Scientist: The target is the N-terminal SAM-like domain of a phage integrase from Bacillota: MAIEILKDFEEYLIKEGKMQKTIISYTGDVKMFLDYLKDKGIAFNGNLNRFYITSYKDHLLKENYTISTINKKINSLNAFNQFLILNGLCHERVLAPNKDKIKIAK

The starting nanobody is: QVQLQESGGGLVEAGGSLRLSCLGSGLVSSISETGWFRQAPGKEREFVASIDSGDGSTNYADSVKGRFTISRDNAKNTVYLQMSSLKPEDTAVYYCAGVRRRSPIVWGQGTQVTVSS

The predicted pose of the binder on its target:
């Protein structure tokens, strides 16, 4: 299931005219997220939810990823959410960039 | 640390209702998201519903939308799952789970829900 969804997401990005560098980046970030869910024993059936996103963000913080990198991964997941909606696997926008991106204080 | 304890499971006829409770103890302020999952025999654990500890926003699996409601009572450190219009396919062990900042997910022990036809 998850491998097939990831391949379909790649094809979606190709059809959207994304550059190869962007396709590799987005699919790599989504694969990492799906692997995280698998490692937690959570079945991913194409429906995204806030619990998965909150859990993944806390995992990335624990693994000491930079804020910039985490925010880039949030962008990739936002694109994935849109793909899932368009393919009828997810029925609502789960990613909220204003809520999910970590603010960089100056 | 944090501990979660489910209660409220049992046997109910199809079309009936149950309310599950997830009681948090210990450092419950560390929980940013509380969710319910379920696992039927021979199946993988699946997401049911979740609620954000900050803004209270909720999220549901498609299979339970319109039938289940997640809510919380911060004074009692308890998250509820109100289940209505129950179907035999809702039969499972229901688990409460909490996302904690920079810590592993905490899971409850589970409570059995059995829906008879």
């Amino acid at each position: 299931m998850a491998i097939e969804i990831l391949k379909d997401f790649e094809e979606y990005l190709i059809k959207e005219g994304k550059m190869q560098k962007t396709i590799i980046s987005y699919t790599g970030d989504v694969k990492m997220f799906l692997d995280y869910l698998k490692d937690k024993g959570i079945a991913f059936n194409g429906n995204l939810n806030r619990f998965y996103i909150t859990s993944y963000k806390d995992h990335l913080l624990k693994e000491n990823y930079t804020i910039s990198t985490i925010n880039k991964k949030i962008n990739s997941l936002n694109a994935f959410n849109q793909f899932l909606i368009l393919n009828g696997l997810c029925h609502e926008r789960v990613l909220a960039p204003n809520k999910d991106k970590i603010k960089i204080a100056k | 640390q944090v501990q979660l304890q489910e209660s409220g499971g049992g046997l109910v006829e199809a079309g009936g209702s149950l309310r599950l409770s997830c009681l948090g103890s210990g450092l419950v302020s560390s929980i940013s998201e509380t969710g319910w999952f379920r696992q039927a025999p021979g199946k993988e654990r699946e997401f049911v519903a979740s609620i954000d500890s900050g803004d209270g926003s909720t999220n549901y699996a498609d299979s339970v939308k319109g039938r289940f409601t997640i809510s919380r009572d911060n004074a009692k450190n308890t998250v509820y799952l109100q289940m209505s219009s129950l179907k035999p396919e809702d039969t499972a062990v229901y688990y409460c789970a909490g996302v904690r900042r920079r810590s592993p997910i905490v899971w409850g022990q589970g409570t059995q829900v059995t829906v008879s036809s």

Colleague: All structures and outcomes here are model predictions, so experiments might tell a different story.

Scientist: Numbering each chain sequentially, what do D55N and S57I do in the binder's CDR2?

Colleague: The starting design has no reliable pose, so neither original residue has known partners. The variant ranks about the same. Neither N55 nor I57 holds a consistent contact with the target, and the start remains the baseline.

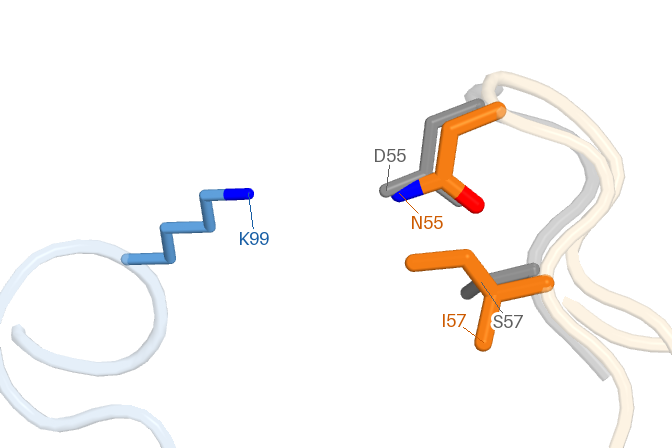
D55N and S57I are shown near target K99, with old side chains gray, new ones orange and target residues blue. Throughout, dashed lines are the polar contacts of just the one model drawn; the description keeps to bonds found in a majority of the models.

Scientist: What about R100N with I105Y, in CDR3?

Colleague: Their original contacts are also unknown. The pair ranks worse, and its placement stays too uncertain to suggest why.

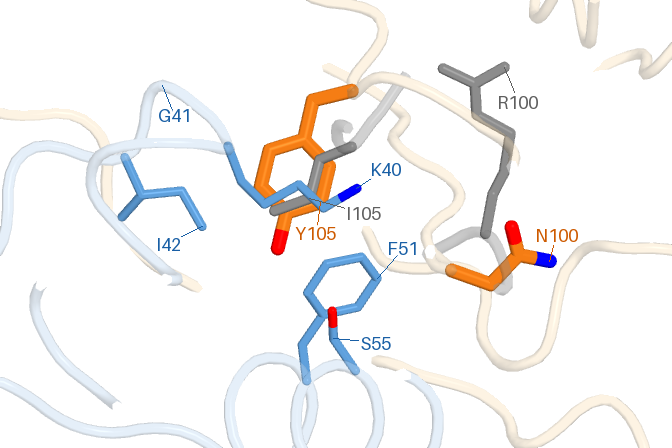
R100N and I105Y appear with target K40, I42, F51 and S55, the old binder overlaid on the new pose.

Scientist: And A97R, at the base of CDR3?

Colleague: A97 has no assignable partner yet. Arginine is inferior by the score, and with the docking still unsettled, no contact explains it.

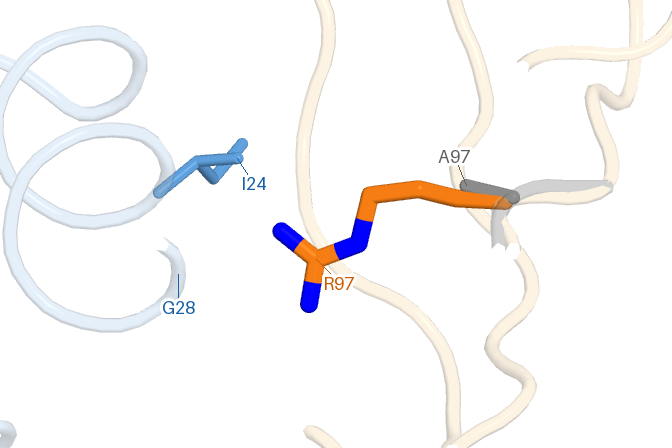
A97R appears with target I24 and G28, the old binder overlaid on the new pose.

Scientist: Suppose G35I in CDR1 comes with V99Y in CDR3?

Colleague: Neither starting residue can be placed against the target. Together the mutations are predicted to impair binding. Both add bulk, but no dependable pose emerges to show whether that matters.

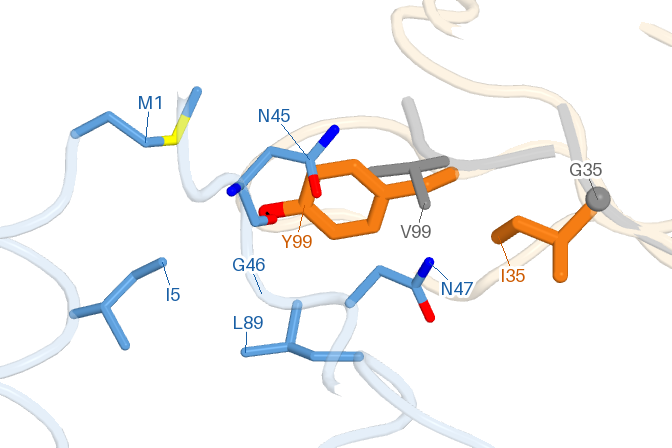
G35I and V99Y appear with target M1, I5, N47 and L89, the old binder overlaid on the new pose.

Scientist: How does A97Y fare?

Colleague: It replaces the same unplaced alanine and ranks worse, again without a trustworthy pose. Since arginine and tyrosine are both large, this position may have little room.

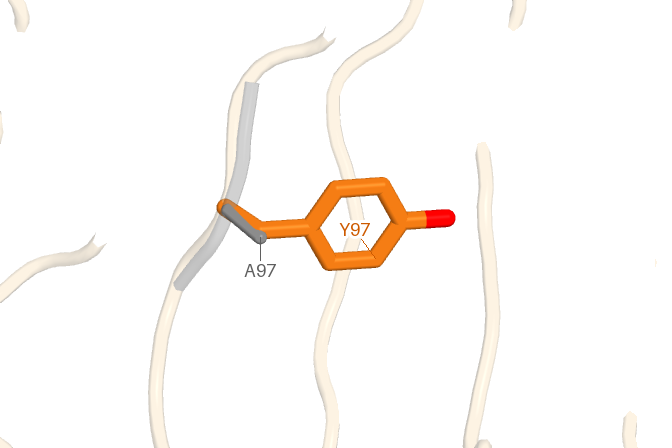
A97Y is shown with the old binder overlaid on the new pose and no target residue close enough to draw.

Scientist: What happens with P104G in CDR3?

Colleague: The proline has no established contacts. Glycine is far superior by the score and becomes the baseline. A defined pose appears, with the backbone of G104 hydrogen bonding to target D58. Proline is rigid and lacks a backbone NH, so glycine plausibly lets the loop bend and offer a donor to the aspartate.

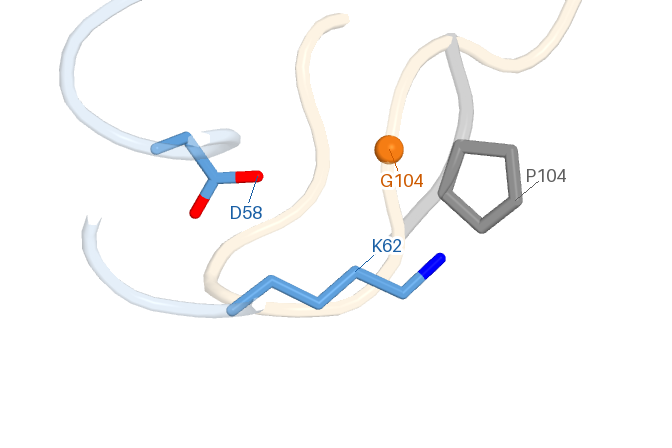
P104G is shown with target D58 and K62.

Scientist: And R102S in the same loop?

Colleague: R102 hydrogen bonds to target D58 through its backbone. The variant ranks worse and is dropped. Serine keeps that bond, so the contacts don't explain the loss, though arginine's charge or reach may help.

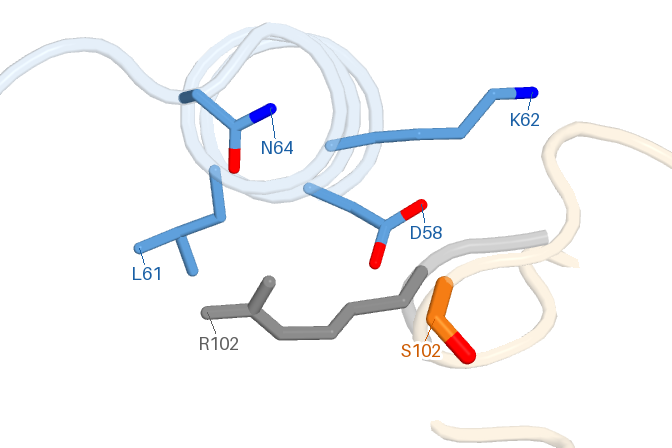
R102S is shown with target D58, L61, K62 and N64.

Scientist: What does G104R do?

Colleague: It replaces the glycine whose backbone bonds to target D58, and is predicted to impair binding greatly. R104 finds no lasting partner, and binder R102 loses its own bond to D58. Hydrogen bonds from binder N59 to the target's R50 backbone and from binder D62 to target N47 also vanish. Arginine has a backbone NH too, so glycine's small size or flexibility probably matters.

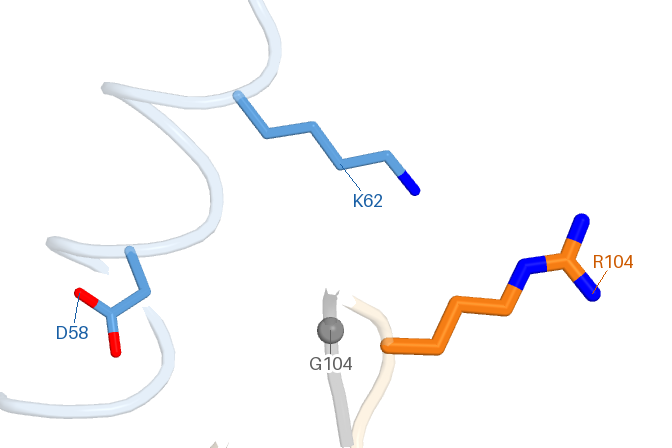
G104R is shown with target D58 and K62.

Scientist: What about E33I in CDR1 with R101Y in CDR3?

Colleague: E33 rests against target R50, F51 and T54, while R101 only grazes target D58. This variant ranks far better and becomes the baseline, keeping G104. The new residues have the same partners as the old, although binder D62 loses its bond to target N47. Isoleucine may suit the F51 ring and the nonpolar parts of R50 and T54 without burying a charge, but the two mutations' contributions can't be separated.

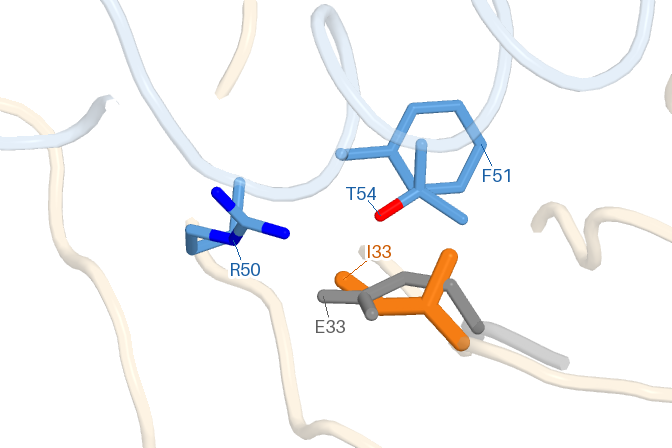
E33I is shown with target R50, F51 and T54.

Scientist: How about I105T?

Colleague: Binder I105 lies against target F51 and S55. Threonine is inferior by the score. It gains a hydrogen bond to S55 but gives up F51, which suggests the nonpolar packing is worth more.

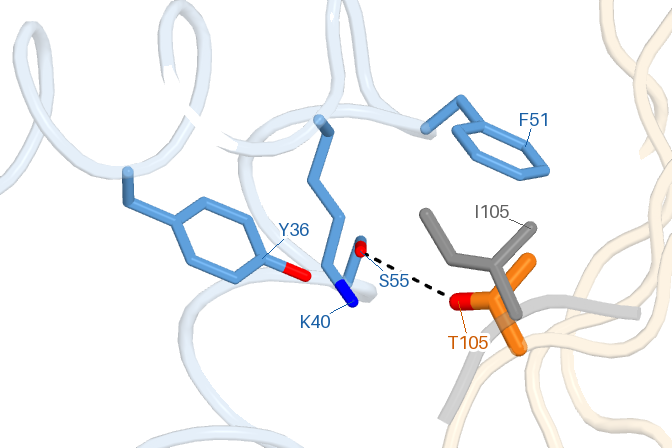
I105T is shown with target Y36, K40, F51 and S55.

Scientist: And Y101F, removing the hydroxyl?

Colleague: Y101 makes only glancing contact with target D58. Predicted binding is essentially unchanged, so the tyrosine stays. Phenylalanine brushes D58 just as lightly, and the hydroxyl seems dispensable.

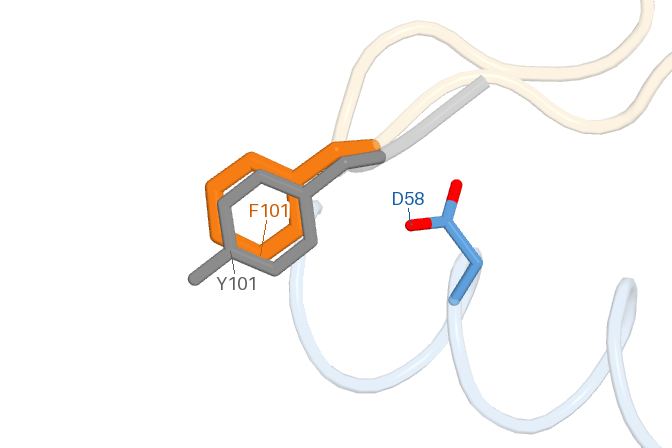
Y101F is shown with target D58.

Scientist: What if S32G in CDR1 is paired with I105N?

Colleague: S32 skims target T54, and I105 sits on target F51 and S55. The pair ranks far worse. G32 loses touch with the target, while N105 still meets F51 and hydrogen bonds to S55. Binder D52 even gains a salt bridge to target K99. A polar amide beside F51 may be costly, but this variant alone can't assign the blame.

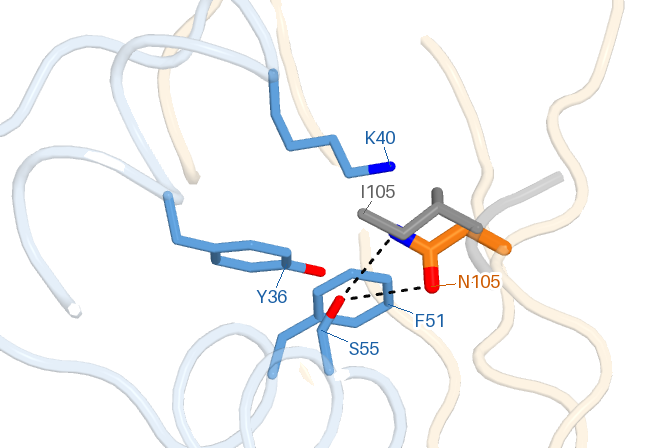
I105N is shown with target Y36, K40, F51 and S55.

Scientist: What does adding a methyl with G98A do?

Colleague: Binder G98 just reaches target F51. Alanine is level by the score and isn't carried forward. Its contact with F51 is equally faint, so the methyl apparently fits without adding useful packing.

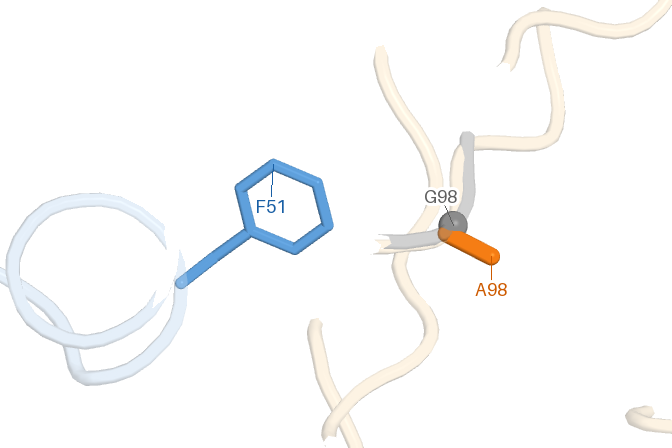
G98A is shown with target F51.

Scientist: And I105N by itself?

Colleague: Again it replaces the isoleucine against target F51 and S55. Predicted binding is severely impaired, so this mutation needs no help from S32G to do damage. N105 hydrogen bonds to S55 but leaves F51, and binder F37 comes off target I42. As with threonine, a polar bond seems a poor trade for hydrophobic contact.

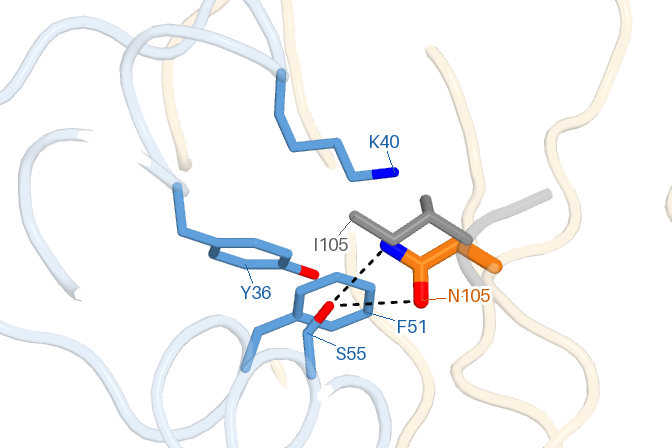
I105N alone is shown with target Y36, K40, F51 and S55.

Scientist: What about A97F with R102Y?

Colleague: A97 nestles against target F51. In this baseline, R102 keeps its backbone bond to target D58, lies along L61, and hydrogen bonds to the L61 backbone and to N64. The variant is far inferior by the score and has no reliable pose. Phenylalanine may crowd F51, and tyrosine may not reproduce arginine's bonds; either or both could be responsible.

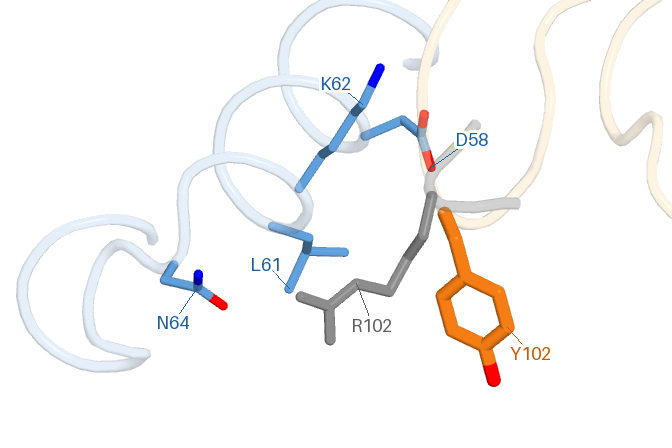
R102Y appears with target D58, L61, K62 and N64, the variant overlaid on the earlier design's pose.

Scientist: And A97G with I105L?

Colleague: Both original residues contact target F51, and I105 also meets S55. The pair ranks about the same, so the baseline stands. G97 only brushes F51, while L105 stays against the ring but loses S55. Keeping a hydrophobic side chain there probably preserves what matters, though the mutations could offset each other.

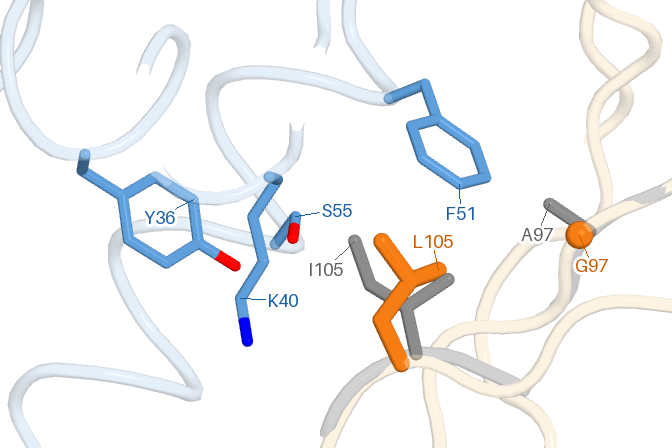
A97G and I105L are shown with target Y36, K40, F51 and S55.

Scientist: Which design is best overall?

Colleague: The one carrying E33I, R101Y and P104G. It ranks far better than the start and has a confidently predicted interface. Its sequence is: QVQLQESGGGLVEAGGSLRLSCLGSGLVSSISITGWFRQAPGKEREFVASIDSGDGSTNYADSVKGRFTISRDNAKNTVYLQMSSLKPEDTAVYYCAGVRYRSGIVWGQGTQVTVSS

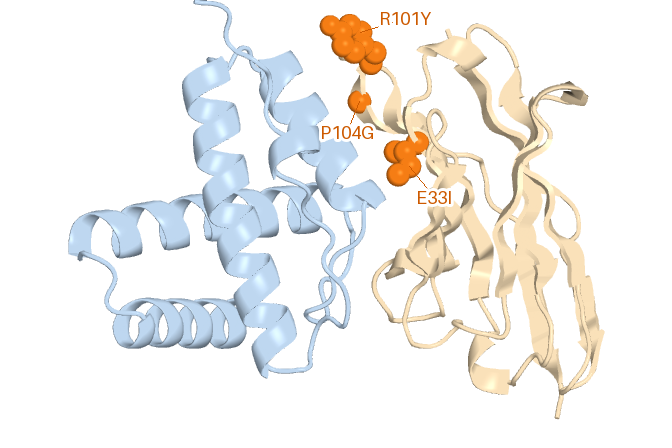
The final complex shows the target in pale blue, the binder in pale orange and side chains differing from the start as orange spheres.

Scientist: What does this target want from a binder?

Colleague: The predictions favor a largely nonpolar cradle around target F51, formed by binder I33, F37, F47, S50, A97, V99 and I105. The framework extends it, with F37 and W107 against target I42, and F37 and F47 against target Y52.

Polar contacts surround that core. The backbones of binder R102 and G104 bond to target D58, and R102 also reaches L61 and N64. Binder R45 pairs backbone to backbone with target G41 and A43. Binder N59 bonds to target R50 and E92, binder D62 to target H91, and binder D55 forms a salt bridge with target K99, though these were not tested individually.

On the binder, the predictions favor glycine at 104, arginine at 102, isoleucine or perhaps leucine at 105, and a small residue at 97. Isoleucine at 33 is favored in combination with an aromatic at 101, where tyrosine and phenylalanine serve equally. They argue against proline or arginine at 104, bulk at 97, and polar residues at 105, even when these gain a hydrogen bond.